# A nanobody on a SpoIIAA-like protein

The surface this nanobody covers has two parts: a helical stretch that mixes charged and hydrophobic side chains, and a neighbouring loop bearing a tryptophan and an arginine. It belongs to a SpoIIAA-like protein from an unclassified Syntrophorhabdus. All structures and binding outcomes described here are computed predictions rather than measurements.

Target sequence: MGVILQQEEDNVRVLRVEGILRKSEFDAVIKPEAEQWGPQTRVRLLVLAEGFQGWERSEEWGDISFILKYGDRIDRIAIVADQKWETELLIFAAAGLRRAPVKFFPLRQIGSARAWLREKG

Starting nanobody: QVQLVESGGGLVRTGGSLRLSCAASGSTLSNYIVKWYRQAPGLQREWIATISSDGSASYASSVEGRFTGSRENEETVYLYLNNLEPEDTAVYYCEVIEVNTFDQYWGQGTQVTVSS

Modelled complex:
Amino acid sequence: MGVILQQEEDNVRVLRVEGILRKSEFDAVIKPEAEQWGPQTRVRLLVLAEGFQGWERSEEWGDISFILKYGDRIDRIAIVADQKWETELLIFAAAGLRRAPVKFFPLRQIGSARAWLREKG
Amino acid sequence: QVQLVESGGGLVRTGGSLRLSCAASGSTLSNYIVKWYRQAPGLQREWIATISSDGSASYASSVEGRFTGSRENEETVYLYLNNLEPEDTAVYYCEVIEVNTFDQYWGQGTQVTVSS
């Protein structure tokens, strides 16, 4: 089980999460990607968390330093997951962001999530 | 370390109501997301409700309109069960998730039995 990040057209990054999300695996995927972002980079993040089963127990999840540094490069976050995780995933994704909207979509609405990420503005 | 106690379960007839509570010993729940689950014998645990730290709530479709979660004080989160049916018979659990660390804690459960 793991975390995978893929690039798509239109500056979209797809983060796929399966099983228990571990801090080390999340950081190993996210930090190298974010470190390549220049000051003018703008990305839109699609989080596909169909198989998500929660977070590993770790005090390190309280460290949001990377999102505080790079969060301004993210224009939107769309989250596709089981409704039972909606509140937690919205809080997790929004931590440290100043203005990027974060929107949750049920599993059946992945097409709507992709359409929303491609909207102008 | 948070220790949770659910209470308020019991035996009730079809159409009846109960109020479940989830309380933390030694702490408040103001910085926690509170989730309710239930588990009938032989089945997997089912998510039924989430009550966010700001008091907003969401529900599984199986209970929406019948169950209501609320934060009435900083120590206790309630789940009101209305119009109960025999299919609602289960052990009900609360889980809490600290909003800054995502530390998770579970209660031991409270039995709800709905008779026809």

Residues are numbered sequentially along each chain, without an antibody numbering scheme. At the outset, the binder's I33, K35, W47, T50 and I97 lie against the target's helical stretch from Q83 to F92, while F102, Q104 and Y105 of CDR3 reach the loop containing target W55 and R57. Each round modifies the best design so far, the incumbent, and is compared with it.

## The three CDRs

Round 1 makes the substitution I33P in CDR1, where the isoleucine rests against target T87, E88 and I91. The binder carrying it is predicted to underperform the incumbent. The model finds no reliable placement for the variant. Proline probably gives up hydrophobic reach, and its ring may strain the local backbone.

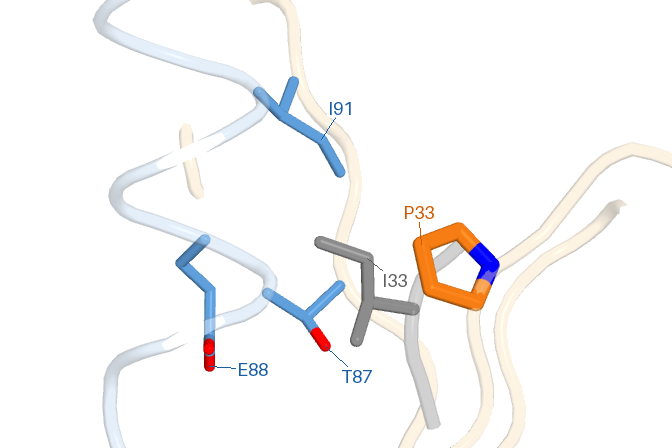
I33P beside target T87, E88 and I91, with the old side chain gray, the new one orange and target residues blue. In every panel, a dashed line is a polar contact in that particular model; the text goes by what most predictions agree on, which may be fewer bonds.

Round 2 tries S53I at a CDR2 serine that has no lasting contact with the target. With this change, the incumbent is expected to be outperformed as a binder, and the variant replaces it. I53 makes no lasting contact either, although binder V99 now meets target I91. Any benefit seems indirect, perhaps through the way the loops settle.

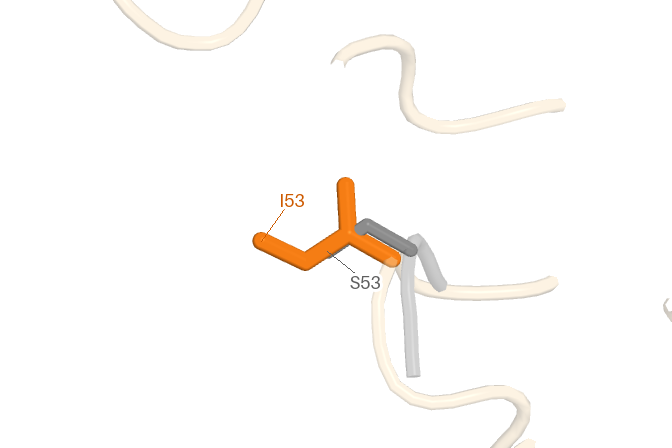
S53I, with no target residue near enough to be drawn.

Round 3 combines F102L and Y105D in CDR3. The phenylalanine lies against target W55 and F92, and the tyrosine leans on target R57 and hydrogen-bonds to it. The pair likely makes a far poorer binder than the incumbent. No dependable complex emerges. Two aromatic rings leave the interface together, so neither loss can be blamed alone.

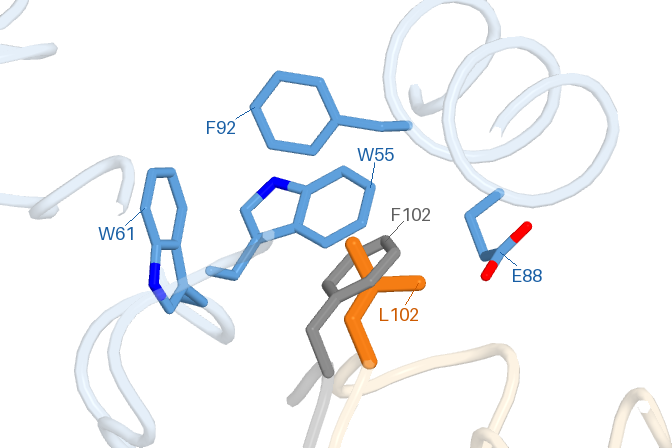
F102L among target W55, W61, E88 and F92.

## The face around target T87

Round 4 introduces S58N in CDR2, where the serine only grazes target Q83 and T87. The predicted binding verdict is favorable, and N58 joins the incumbent. The asparagine hydrogen-bonds to target T87, while binder Y105 loses its packing against target R57. The longer amide plausibly reaches a partner that serine could not engage well.

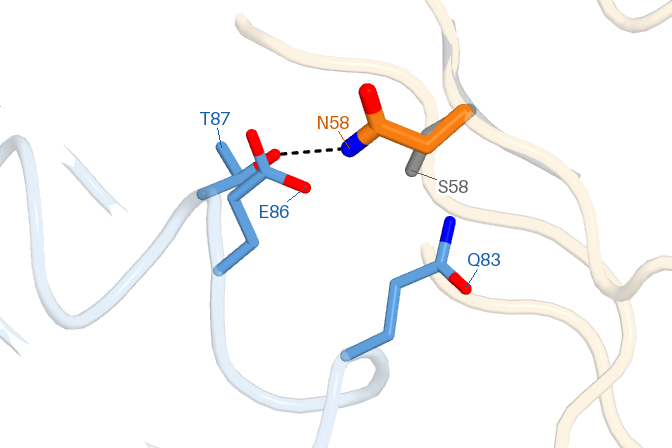
S58N near target Q83, E86 and T87.

Round 5 tests I33L, again replacing the isoleucine that covers target T87, E88 and I91. This binder is predicted to fall short of the incumbent. Leucine touches the same residues, so the contacts do not explain the difference. Isoleucine, which branches closer to the backbone, may simply fit better.

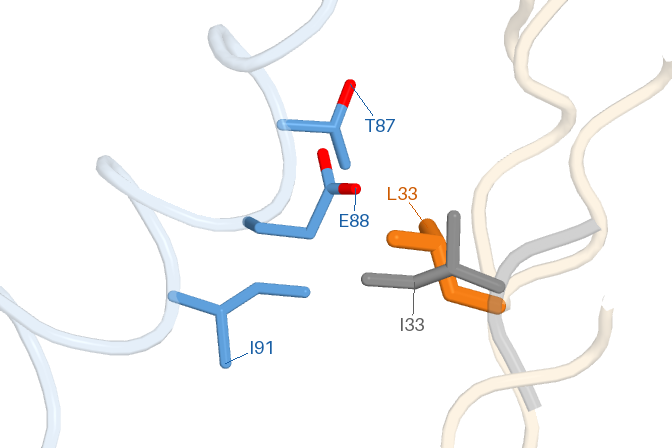
I33L against target T87, E88 and I91.

Round 6 makes S52D at a CDR2 serine that brushes target T87 and I91. If this substitution goes ahead, the incumbent is expected to remain the better binder. The aspartate does press against target T87, but added contact need not help. A larger, charged group may be awkward in this space, especially near the acidic target residues E86 and E88.

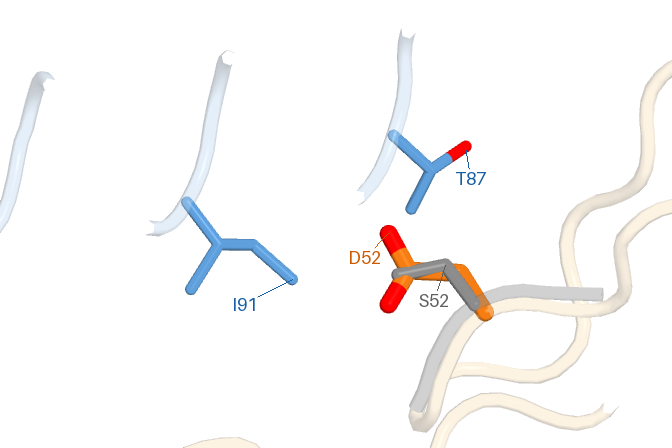
S52D beside target T87 and I91.

## CDR3 along the target loop

Round 7 pairs I97V with Q104P. The isoleucine now only skims target E88, and the glutamine's backbone hydrogen-bonds to target R57. The result is likely a better binder than the incumbent, and both substitutions carry forward. V97 still skims E88, and P104 touches R57 only lightly. Binder F102 gains contact with target I91 as binder V99 loses it. Proline may stiffen CDR3 in a useful shape, but the two contributions cannot be separated.

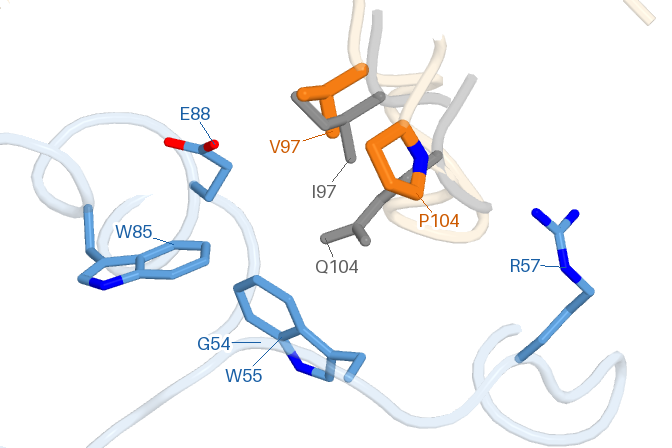
Q104P and I97V with target G54, W55, R57, W85 and E88.

Round 8 tries N100Y, at an asparagine in faint contact with target W61. The computed binding verdict is neutral, so the incumbent stays. Tyrosine only brushes target W61 and G62, suggesting that its ring finds little surface to bury.

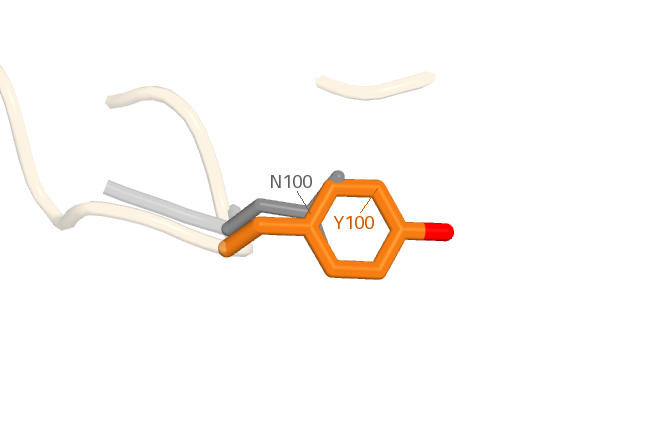
N100Y, with no target residue within drawing range.

## CDR2 beside the target helix

Round 9 makes T50N, replacing a threonine that sits against target T87. The binder carrying it is predicted to match the incumbent and is not retained. N50 keeps that contact and adds a hydrogen bond to the backbone of target K84, while binder V97 and V99 settle against target E88 and I91, respectively. The new bond may merely repay the cost of stripping water from the amide.

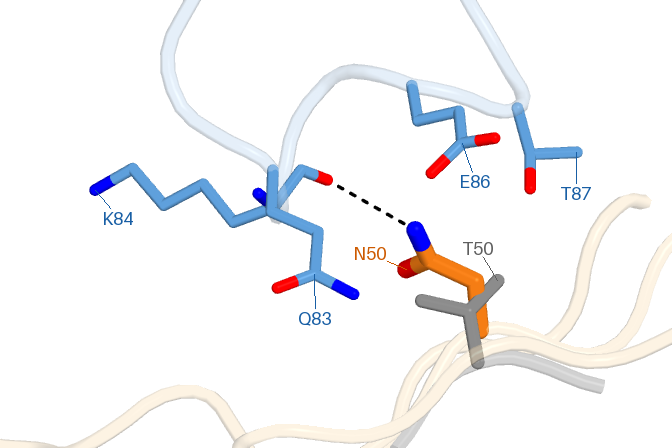
T50N near target Q83, K84, E86 and T87.

Round 10 tests S52Y, where the serine lightly touches target T87. With this substitution, the incumbent is expected to be the better binder by a wide margin. The variant has no credible docked position. Together with the aspartate result, this suggests that position 52 has little room for anything larger than serine.

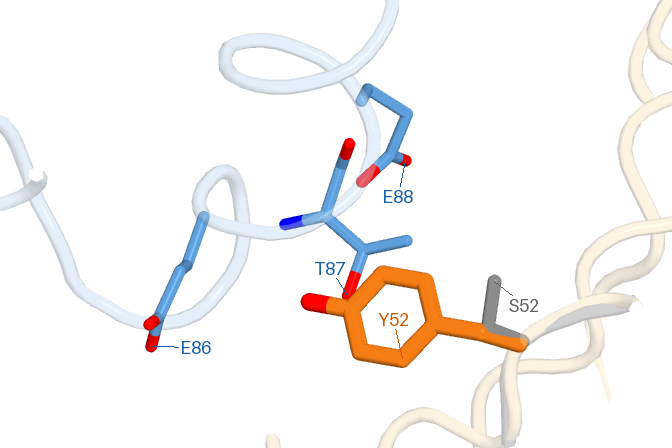
S52Y laid onto the earlier design's pose, with target E86, T87 and E88.

## CDR3 and CDR1 across the site

Round 11 joins N100Y with D103I. The asparagine grazes target W61, while the aspartate lies along target R57 and forms a salt bridge with it. This variant is likely on par with the incumbent, which stays. Y100 makes a backbone-to-backbone hydrogen bond with target G62, and I103 keeps the packing on R57 without the charge pairing. Nonpolar contact with the arginine's long side chain may substitute for the salt bridge.

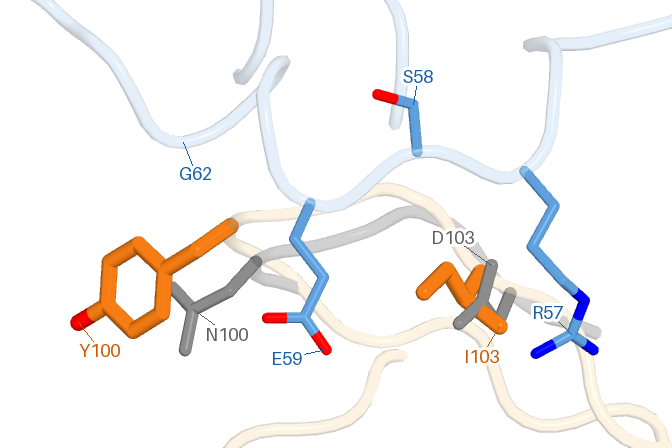
D103I and N100Y with target R57, S58, E59 and G62.

Round 12 combines S30I, at a CDR1 serine with no persistent target contact, and D103I, at the aspartate paired with target R57. The predicted binding verdict is neutral, and neither is kept. I30 remains unengaged, and I103 again rests on R57. The salt bridge appears dispensable, perhaps because water weakens such pairs at an interface edge.

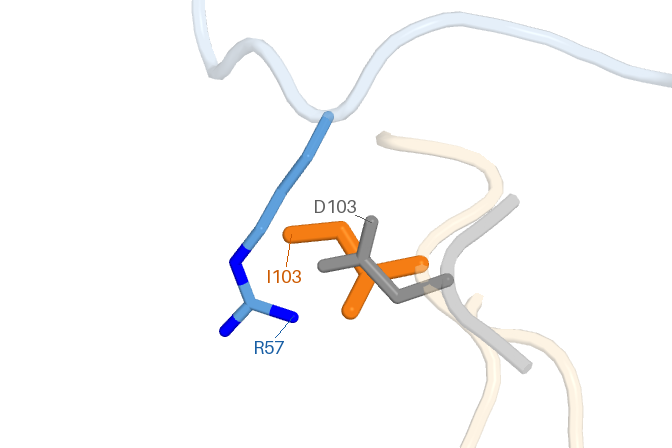
D103I beside target R57.

Round 13 makes F102E alone. By now the phenylalanine nestles among target W55, E88, I91 and F92. The binder carrying glutamate is predicted to underperform the incumbent severely. No trustworthy complex is found. The likely cause is twofold: a large hydrophobic ring is lost, and a negative charge enters a mostly nonpolar hollow beside E88.

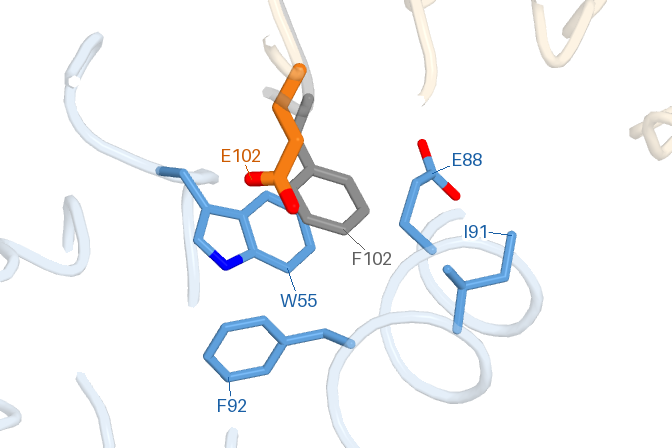
F102E laid onto the earlier design's pose, among target W55, E88, I91 and F92.

Round 14 couples I33M with Y59D. The isoleucine covers target T87, E88 and I91, and the CDR2 tyrosine hydrogen-bonds through its backbone to target Q83. If both go ahead, the incumbent is expected to remain much the stronger binder. The model cannot place the variant with confidence. Flexible methionine may fit poorly, and losing the tyrosine ring may unsettle CDR2, but either or both could be responsible.

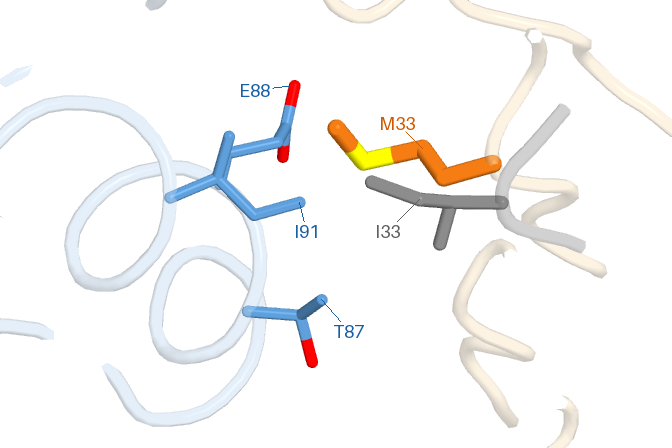
I33M against target T87, E88 and I91.

Round 15 brings together E98F and N100Y in CDR3. The glutamate has no sustained target contact, and the asparagine just reaches target W61. The pair likely gives a better binder and becomes the incumbent. F98 makes no sustained contact either, and Y100 only skims target W61 and G62. Since N100Y alone was neutral on the same background, the gain points to E98F, alone or in concert with the tyrosine. The contacts offer no explanation, though the ring might support the loop's shape.

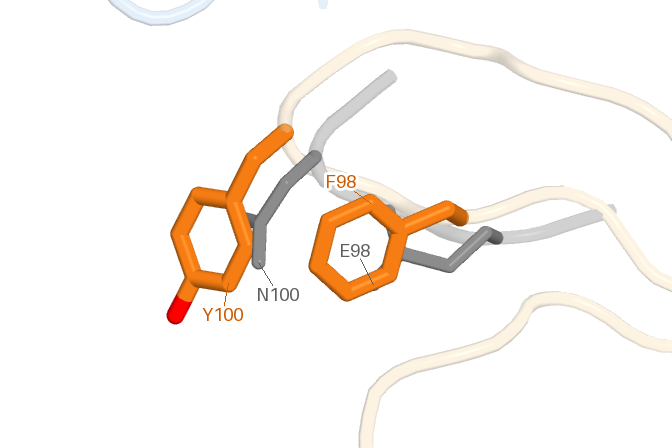
N100Y and E98F, with no target residue close enough to be drawn.

Round 16 repeats S30I and D103I on the new incumbent, where the serine is still unengaged and the aspartate still pairs with target R57. The computed binding verdict is again neutral, and the incumbent stands. I30 finds no steady partner and I103 lies on R57, which supports the view that position 103 does not need its charge.

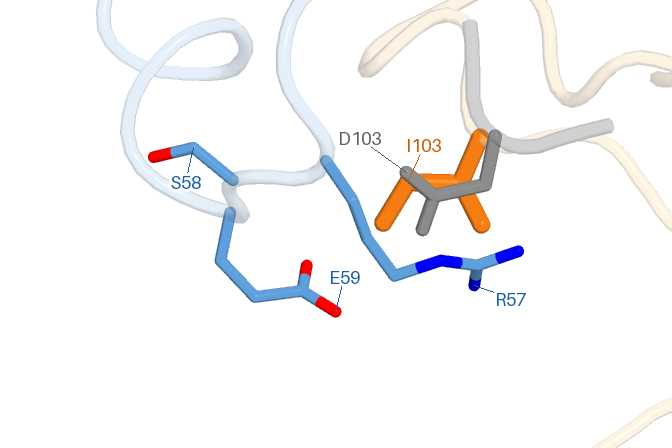
D103I near target R57, S58 and E59.

Round 17 combines V99I and F102I. The valine brushes target I91, and the phenylalanine sits among target W55, E88, I91 and F92. This binder is predicted to fall far behind the incumbent. It has no reliable bound arrangement. V99I cannot be cleared, but every variant lacking F102 has fared similarly, suggesting that neither a smaller aliphatic group nor an acid can replace the ring.

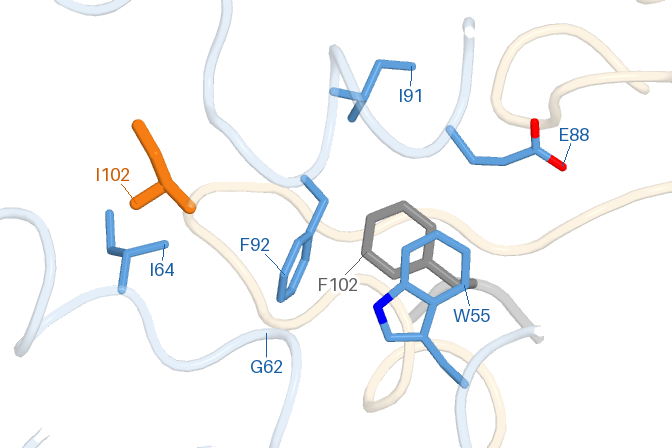
F102I laid onto the earlier design's pose, with target W55, G62, I64, E88, I91 and F92.

## The interface as a whole

The best design is the one from round 15, carrying S53I, S58N, I97V, E98F, N100Y and Q104P. It is predicted to bind far better than the starting nanobody, and its interface is modelled with confidence.

Final nanobody: QVQLVESGGGLVRTGGSLRLSCAASGSTLSNYIVKWYRQAPGLQREWIATISIDGSANYASSVEGRFTGSRENEETVYLYLNNLEPEDTAVYYCEVVFVYTFDPYWGQGTQVTVSS

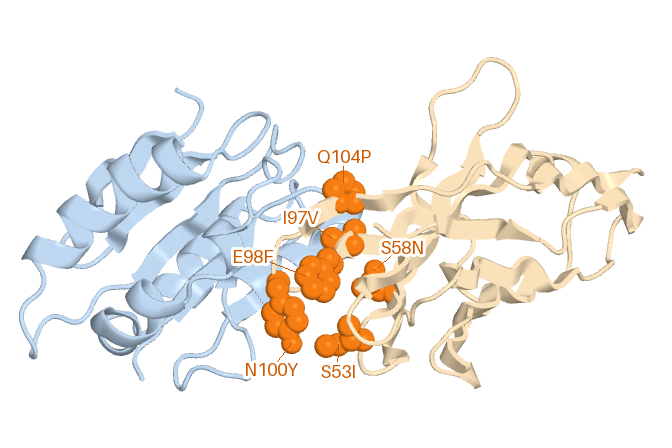
The final complex, with the target pale blue, the binder pale orange and side chains that differ from the start as orange spheres.

The predictions favor two hydrophobic anchors on the binder: phenylalanine at 102, among target W55, E88, I91 and F92, and isoleucine at 33, over target T87, E88 and I91. Polar contacts surround them. Binder N58 hydrogen-bonds to target T87, and the backbones of binder Y59 and P104 bond to target Q83 and R57, respectively. Binder K35 pairs with target E88 and bonds to the backbone of target K84, while binder W47 covers target Q83 and K84, although neither K35 nor W47 was varied.

There is more latitude at binder position 50, which accepts threonine or asparagine, and at 103, which accepts aspartate or isoleucine against target R57. Away from direct contact, the predictions favor I53 and F98, the latter tested only with Y100, and they also favor V97 and P104 as a pair. They argue against bulk or negative charge at 52, against reshaping the side chain at 33, and above all against giving up the aromatic ring at 102.